Side-chain changes in a minibinder against HisH

The starting design was a 94-residue minibinder, modelled with its second and third helices lying against a loop-rich surface of bacterial HisH, a subunit of imidazole glycerol phosphate synthase.

Target sequence: MIAIVDYGMGNLRSVANAFEGLGANAVLTRDKDAIERADAIVLPGVGAFGKCIENLRKLDLFDLIKDLLNRDKLYLGICLGMQILFDSSEEAPGVAGMGFIGGRVPRFAGGVKIPHMGWNTVDIVKPHPIFEGVENGSYFYFVHSFYCEPEEDGVTATRTTYGTEFASSVQKGNVFACQFHPEKSQKIGLKLLSNFIRLSTRASDSKNAPTA

Starting design: GKEELLKEAREALEIARKAYEEVESEAQKIRAQDWVNVLEKMIEDIEAVEDPSQFEEMKNLLNYAAEFILETMDDMLSYPEVRKLQEMLKKRLQ

Predicted complex (target, then binder):
């Protein structure tokens, strides 16, 4: 079972519909026990960084998700779900992210239209099973005014250029997160989601494995 | 059609510009400017469409723009023009 975290923001139906259309056992939920027991969690979202953190704390989900990340739970972050992994965002000064990945989330500088909105390419710089059947330079849909700037080495999975080059996705253990919206990126986005579903099936099987 | 999408986007843009002038803090003006920019880009993209088979894609992109704007309104709904924009965009997404 995949838990899609419903923290009261965004149009989560697009994400849920994409997983359902791929035949996944995915459930929109804010129940702590369901999220903890899930084979994988998906943290979707579009909107304000500070509001996301506020809602997760009000629902008593912030510390749970942070703990699950630190226990290497299979995780897919989409847009806000990537940004909150970092230490902080210029969108909400003084509001701490989860600090799972060292770094910050600055706003795009002048010289480009903000937000970055539309189709743009991703350069795969770190191989991962989630990219199976996803060609380097594939187009994904972006809509964001802030971008992730990792200070931690080795976490960048893809890069994208919009005025500046930035990390369009990151990976650390079983945690993967992207700034683009696979649920809005047509066939290539659905391929990425299908690959994540396959990883969640392997996570379920590994529950029976002995601890090393 | 194309003309109807443009009319809708232009109407939303006018409200977003009024919201920009109405909001008071620097953070709120930055966010409202993003709304203006989103709608300006949507109008430009819709105007560039020549093939009618592409209008369904343009409707989807306008829906994504509406979602972005709605989800970045945060606590700005005390401003009348922000509420007006919210009502218009919610109606679109029904």
């Amino acid at each position: 079972m995949i838990a899609i975290v419903d923290y009261g923001m965004g149009n989560l139906r697009s994400v849920a519909n994409a997983f359902e259309g791929l035949g996944a056992n995915a459930v929109l939920t804010r129940d702590k026990d369901a999220i903890e027991r899930a084979d994988a969690i998906v943290l979707p979202g579009v909107g304000a960084f500070g509001k996301c953190i506020e809602n997760l704390r009000k629902l008593d989900l912030f510390d749970l998700i942070k703990d699950l990340l630190n226990r290497d739970k299979l995780y897919l972050g989409i847009c806000l779900g990537m940004q909150i992994l970092f230490d902080s965002s210029e969108e909400a000064p003084g509001v701490a992210g989860m600090g799972f990945i060292g770094g910050r989330v600055p706003r795009f500088a002048g010289g480009v239209k903000i937000p970055h909105m539309g189709w743009n390419t991703v350069d795969i710089v770190k191989p991962h099973p989630i990219f199976e059947g996803v060609e380097n330079g594939s187009y994904f849909y972006f809509v964001h005014s802030f971008y992730c700037e990792p200070e931690e080495d080795g976490v960048t999975a893809t890069r994208t250029t919009y005025g500046t080059e930035f990390a369009s996705s990151v990976q650390k253990g079983n945690v993967f997160a992207c700034q683009f919206h696979p649920e809005k990126s047509q066939k290539i986005g659905l391929k990425l989601l299908s690959n994540f579903i396959r990883l969640s099936t392997r996570a379920s099987d590994s529950k029976n494995a002995p601890t090393a | 059609g194309k003309e109807e999408l443009l009319k809708e986007a232009r109407e939303a843009l006018e409200i977003a510009r009024k919201a920009y002038e109405e909001v008071e803090s620097e953070a709120q003006k930055i966010r409202a400017q993003d709304w203006v920019n989103v709608l300006e880009k949507m109008i430009e993209d819709i105007e560039a469409v020549e093939d009618p088979s592409q209008f369904e894609e343009m409707k989807n992109l306008l829906n994504y723009a509406a979602e972005f704007i709605l989800e970045t309104m945060d606590d700005m709904l005390s401003y009348p023009e922000v509420r007006k924009l919210q009502e218009m965009l919610k109606k679109r997404l029904q």

All structures and binding effects described here were computed, and none were measured.

On helix 2 of the binder, Arg31, Asp34 and Glu40 formed salt bridges with target Glu91, Arg107 and Lys113, respectively. Binder Asn37 hydrogen-bonded to the target backbone, while binder Val38, Lys41 and Met42 gathered around target Met117. On helix 3, Tyr64 and Glu67 both met target Lys184, Phe68 rested on target Pro115 and Val143, and Glu71 and Thr72 lay against the target loop containing Val46 and Gly47. Each new design was made from, and compared with, the highest-ranked one so far, called the working design.

1. Changing glutamate 40 to arginine together with phenylalanine 68 to methionine was predicted to diminish binding greatly. Position 40 lost its salt bridge with target Lys113 and found no lasting replacement. Met68 still reached target Val143 but no longer Pro115, which also lost contact with binder Asp34. Poorer packing on that proline may have contributed, although the two changes were not separated.

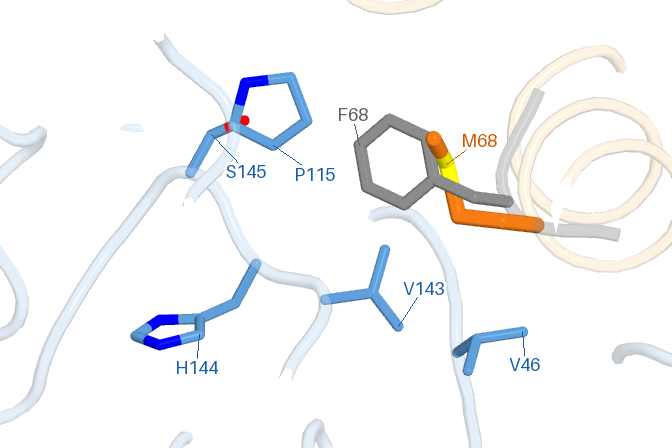
Phenylalanine 68 to methionine, with the old side chain in gray, the new one in orange and target residues including Val46, Pro115 and Val143 in blue. The close-ups each come from a single predicted structure, whose polar contacts are dashed; only those that persist from model to model count as bonds in the text.

2. The design with asparagine 37 changed to arginine ranked far worse. Asn37 had hydrogen-bonded to the backbone of target Ile114, whereas the arginine only leaned against that residue and brought its positive charge close to target Arg107. The salt bridge from binder Arg31 to target Glu91 also disappeared. Trading a hydrogen bond for charge repulsion was a likely cause.

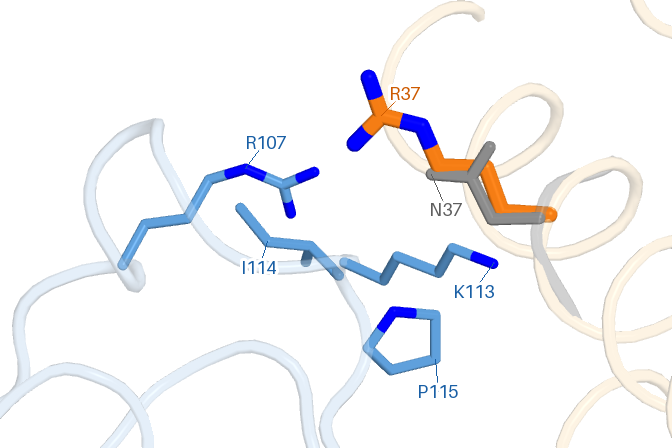
Asparagine 37 to arginine, with target Arg107, Lys113, Ile114 and Pro115.

3. Aspartate 34 to tryptophan, combined with glutamate 71 to tyrosine, was predicted to be damaging. Trp34 lay against target Ile114, Pro115, Ser145 and Phe146, but lacked the aspartate's salt bridge to Arg107 and hydrogen bond to Ser145. Tyr71 touched target Gly10 and Val46 without the glutamate's bond to the Gly10 backbone. Aromatic packing apparently did not repay the polar losses, though neither change could be blamed alone.

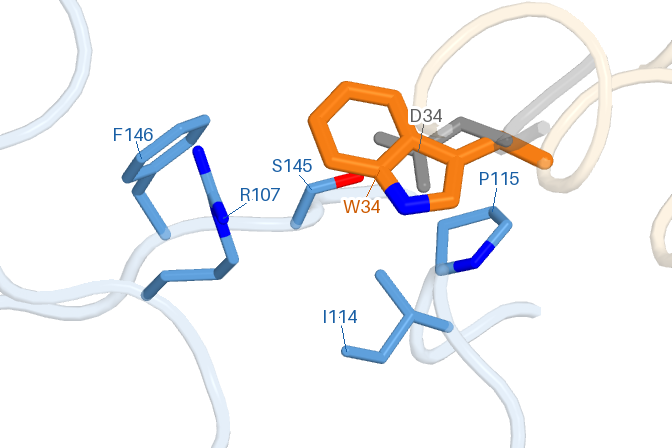
Aspartate 34 to tryptophan, with target Arg107, Ile114, Pro115, Ser145 and Phe146.

4. Valine 38 to phenylalanine, on helix 2, was predicted to be highly damaging. The ring kept the valine's contacts with target Pro115 and Met117 and extended to Val143, but binder Phe68 lost its hold on Pro115. This suggested that the two rings competed for a confined space.

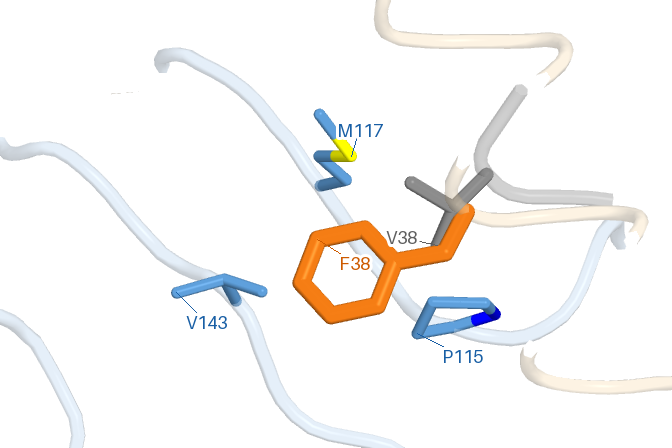
Valine 38 to phenylalanine, with target Pro115, Met117 and Val143.

5. Changing glutamate 57 to tyrosine was predicted to boost binding, and this became the working design. The glutamate, on helix 3, had made no persistent contact, whereas the tyrosine hydrogen-bonded to target Trp119. Its long, rigid side chain probably extended the interface. Elsewhere, binder Glu71 and Asp74 gained contacts with target Met9 and Lys51, respectively, while binder Ile30 parted from target Arg107.

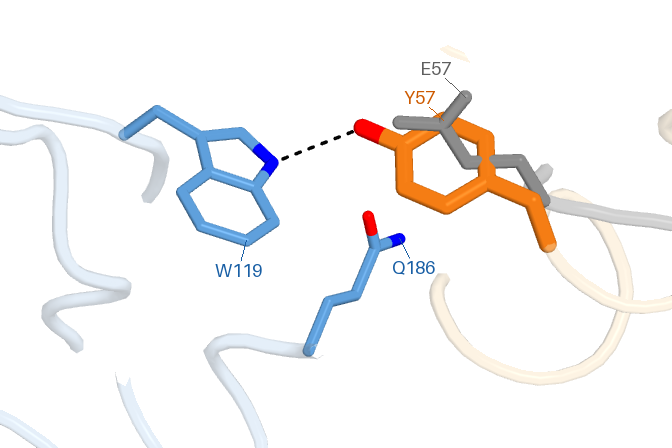
Glutamate 57 to tyrosine, with target Trp119 and Gln186.

6. With Tyr57 in place, valine 38 to phenylalanine ranked far worse than the working design. The ring again added target Val143 to the contacts with Pro115 and Met117. This time binder Tyr57 lost its bond to target Trp119, and binder Asp34 lost contact with target Ile114, as though bulk at position 38 disturbed the seating of both helices.

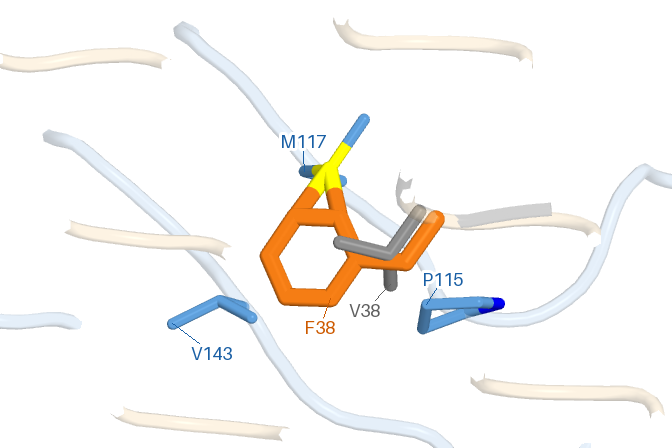
Valine 38 to phenylalanine, shown beside target Pro115, Met117 and Val143.

7. Valine 38 to alanine was predicted to be advantageous and was carried forward. The alanine kept contact with target Pro115 and gave up Met117, whose backbone now accepted a hydrogen bond from binder Lys41. The smaller side chain may have let helix 2 settle closer to this target loop. Alanine also generally suits a helix better than valine does.

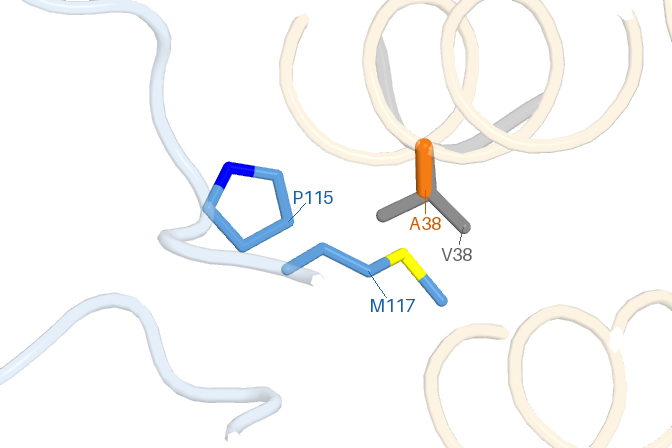
Valine 38 to alanine, with target Pro115 and Met117.

8. When alanine 38 was changed to isoleucine, predicted binding diminished sharply. Side-chain contact with target Met117 returned, but binder Lys41 lost its bond to that residue's backbone, and binder Leu61 came away from target Tyr141. The branched side chain seemed to act as a wedge, costing more among its neighbours than it gained for itself.

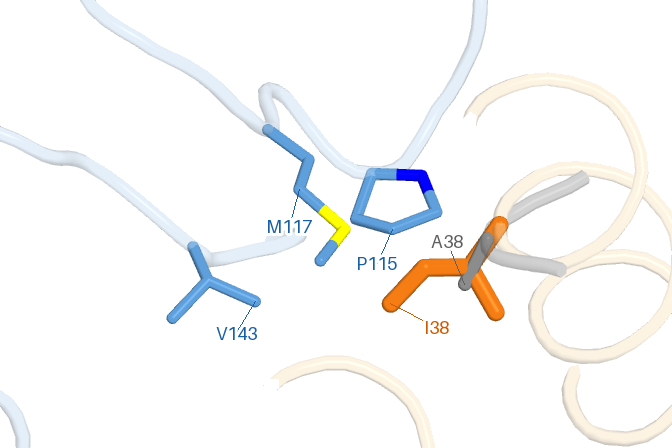
Alanine 38 to isoleucine, with target Pro115, Met117 and Val143.

9. Threonine 72 to asparagine, on helix 3, was predicted to be tolerated, with no clear gain, and was not kept. The threonine had rested on target Gly47, while the asparagine only grazed target Ala48 and Glu91. Binder Glu71 picked up a contact with Gly47, which may have compensated.

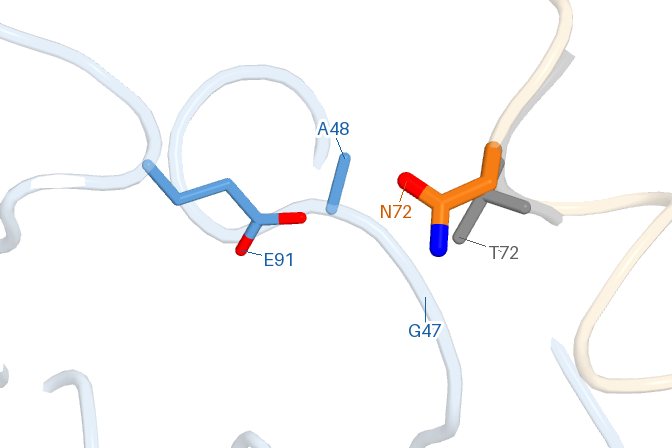
Threonine 72 to asparagine, with target Gly47, Ala48 and Glu91.

10. Changing glutamate 40 to glutamine left the ranking about the same, so the glutamate stayed. The neutral amide made only a faint contact with target Lys113 in place of the salt bridge. That charge pair therefore appeared to contribute little, as is common when water competes for both partners.

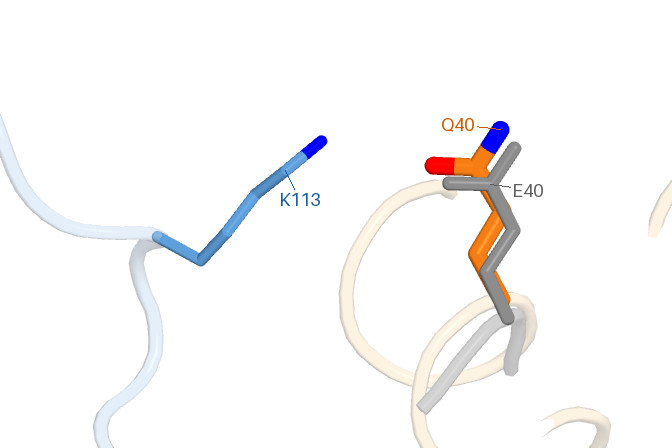
Glutamate 40 to glutamine, with target Lys113.

11. Tyrosine 64 to phenylalanine was predicted to be neutral, and the working design was retained. Either ring lay against target Tyr141 and Lys184. Because the two side chains differ only by a hydroxyl group, the ring was probably the useful part at this helix 3 position.

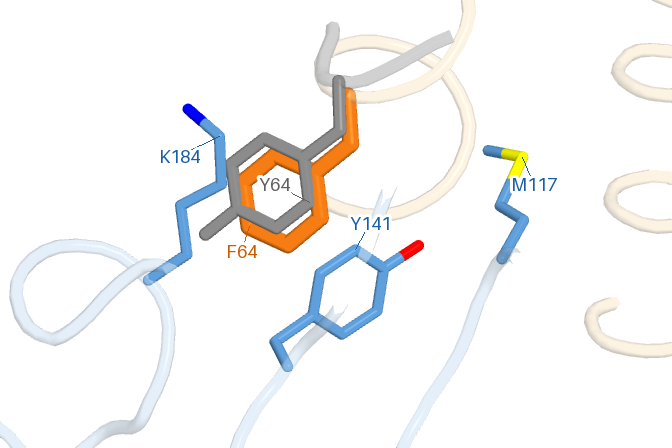
Tyrosine 64 to phenylalanine, with target Met117, Tyr141 and Lys184.

12. The change of aspartate 34 to leucine was predicted to be severely damaging. The leucine touched only target Ile114, losing the salt bridge to Arg107, the hydrogen bond to Ser145 and the contact with Pro115. Binder Arg31, Leu61 and Thr72 lost contacts too. Leucine branches much as aspartate does but is nonpolar, so this single change pointed to the carboxylate as the important feature.

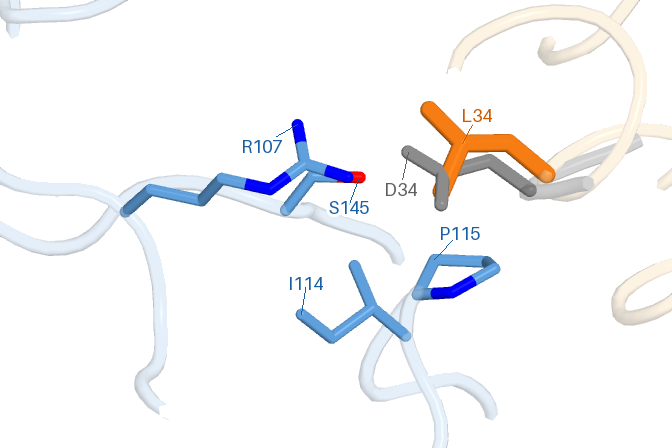
Aspartate 34 to leucine, with target Arg107, Ile114, Pro115 and Ser145.

13. Phenylalanine 68 to aspartate ranked far worse. The ring had spanned target Pro115 and Val143, but the short acid reached only Val143, and binder Lys41, Leu61 and Glu71 each lost an interaction. A charged group was probably a poor match for this hydrophobic patch, where it would shed water without gaining a polar partner.

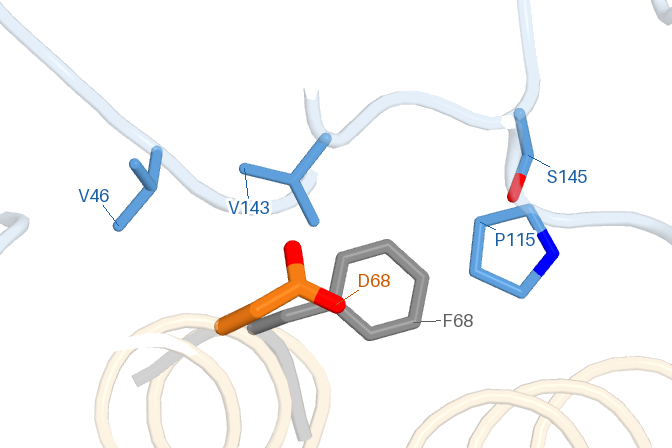
Phenylalanine 68 to aspartate, with target Val46, Pro115, Val143 and Ser145.

14. Glutamate 71 to serine left predicted binding essentially unchanged and was not adopted. In the working design, Glu71 touched target Met9, Gly10 and Val46, hydrogen-bonded to the Gly10 backbone, and made a backbone-to-backbone bond with Ala48. The serine stayed against target Val46 and bonded instead to the backbones of Val46 and Gly47. One set of backbone interactions apparently stood in for another.

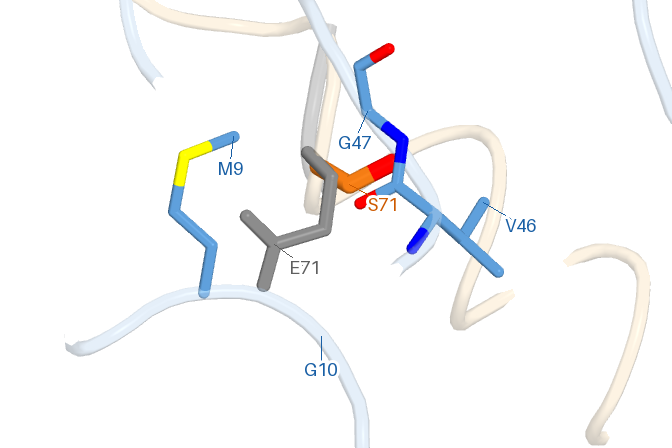
Glutamate 71 to serine, with target Met9, Gly10, Val46 and Gly47.

15. A design combining methionine 42 to threonine with glutamate 71 to glycine ranked better, and both changes entered the working design. Thr42 only skimmed target Met117, against which the methionine had packed. Gly71 retained just the backbone-to-backbone hydrogen bond with target Ala48, and binder Arg31 lost its salt bridge to target Glu91. These losses did not explain the improvement, and neither change could be credited separately.

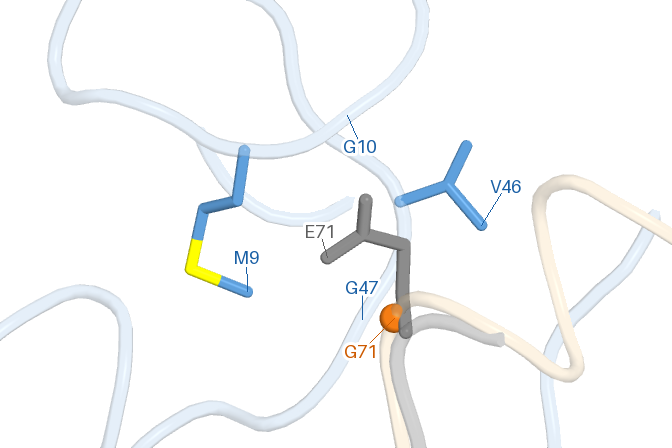
Glutamate 71 to glycine, with target Met9, Gly10, Val46 and Gly47.

16. Changing arginine 31 to valine was predicted to be tolerated without benefit, so the arginine remained. By this stage it only brushed target Ala48 and Glu91, and the valine made no sustained contact. Its earlier salt bridge had disappeared in better, worse and unchanged designs alike, which also suggested a minor role for this helix 2 position.

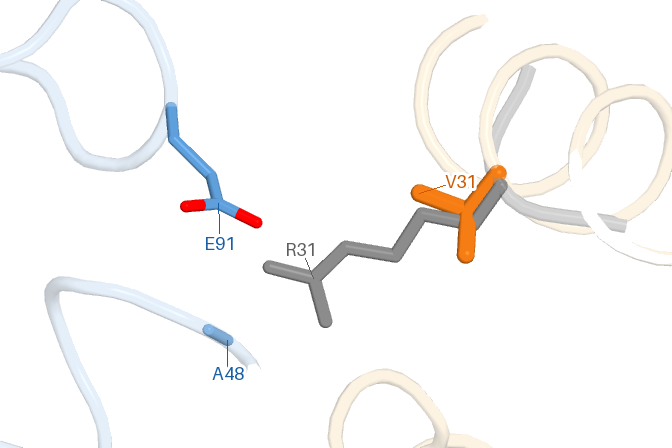
Arginine 31 to valine, with target Ala48 and Glu91.

17. Alanine 38 to tryptophan was predicted to diminish binding greatly. The indole touched target Met117 as well as Pro115, but binder Phe68 lost contact with Pro115 and binder Asp34 with target Ile114. Binder Lys41 now lay against Met117 without bonding to its backbone. As with phenylalanine and isoleucine, crowding was the likely explanation.

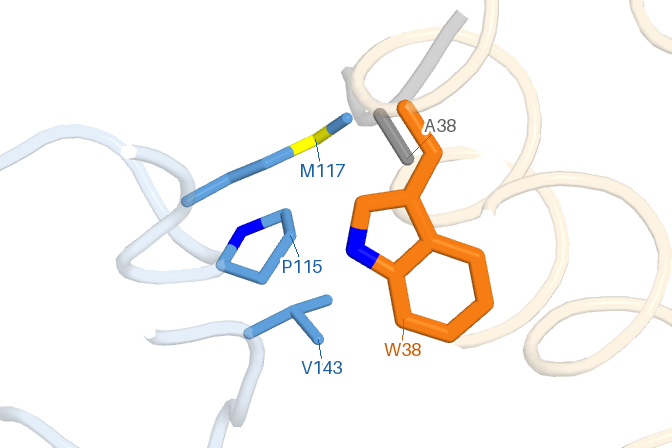
Alanine 38 to tryptophan, with target Pro115, Met117 and Val143.

The best overall was design 15, which ranked far better than the start and had a confidently predicted interface. It carried four changes: valine 38 to alanine, methionine 42 to threonine, glutamate 57 to tyrosine and glutamate 71 to glycine.

Final design: GKEELLKEAREALEIARKAYEEVESEAQKIRAQDWVNALEKTIEDIEAVEDPSQFEYMKNLLNYAAEFILGTMDDMLSYPEVRKLQEMLKKRLQ

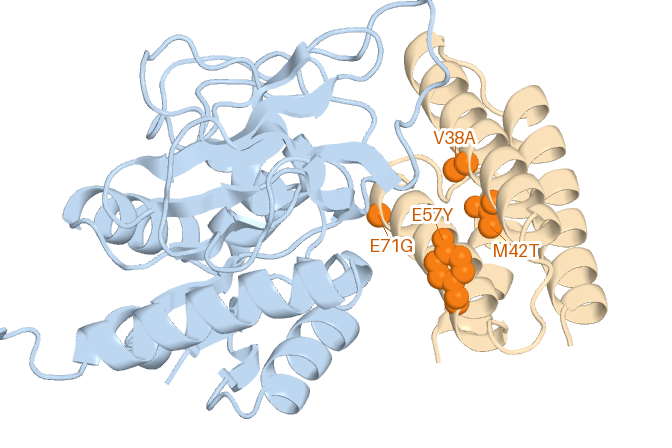
The whole final complex, with the target in pale blue, the binder in pale orange and the side chains that differ from the start as orange spheres.

On binder helix 2, the predictions favored polar anchors around one small residue. These were an aspartate at 34 for target Arg107 and Ser145, an asparagine at 37 for the backbone of target Ile114, and an alanine at 38 against target Pro115, which appeared to let binder Lys41 reach the backbone of target Met117.

On helix 3, they favored a phenylalanine at 68 over target Val46, Pro115 and Val143, and a tyrosine at 57 within hydrogen-bonding reach of target Trp119. Tyrosine and phenylalanine served about equally at 64. Position 71 did not need a long side chain, and glycine there was favored in combination with threonine at 42. Binder Glu67 and Asp74 formed salt bridges with target Lys184 and Lys51 in the final model, but were never varied. Binder positions 31, 40 and 72 each tolerated a substitution.

The predictions argued against bulk at binder position 38, arginine at 37, a hydrophobic replacement for Asp34, and an acid in place of Phe68. Added contacts alone were a poor guide: every enlargement at position 38 touched more of the target, yet disrupted other interactions and ranked far worse.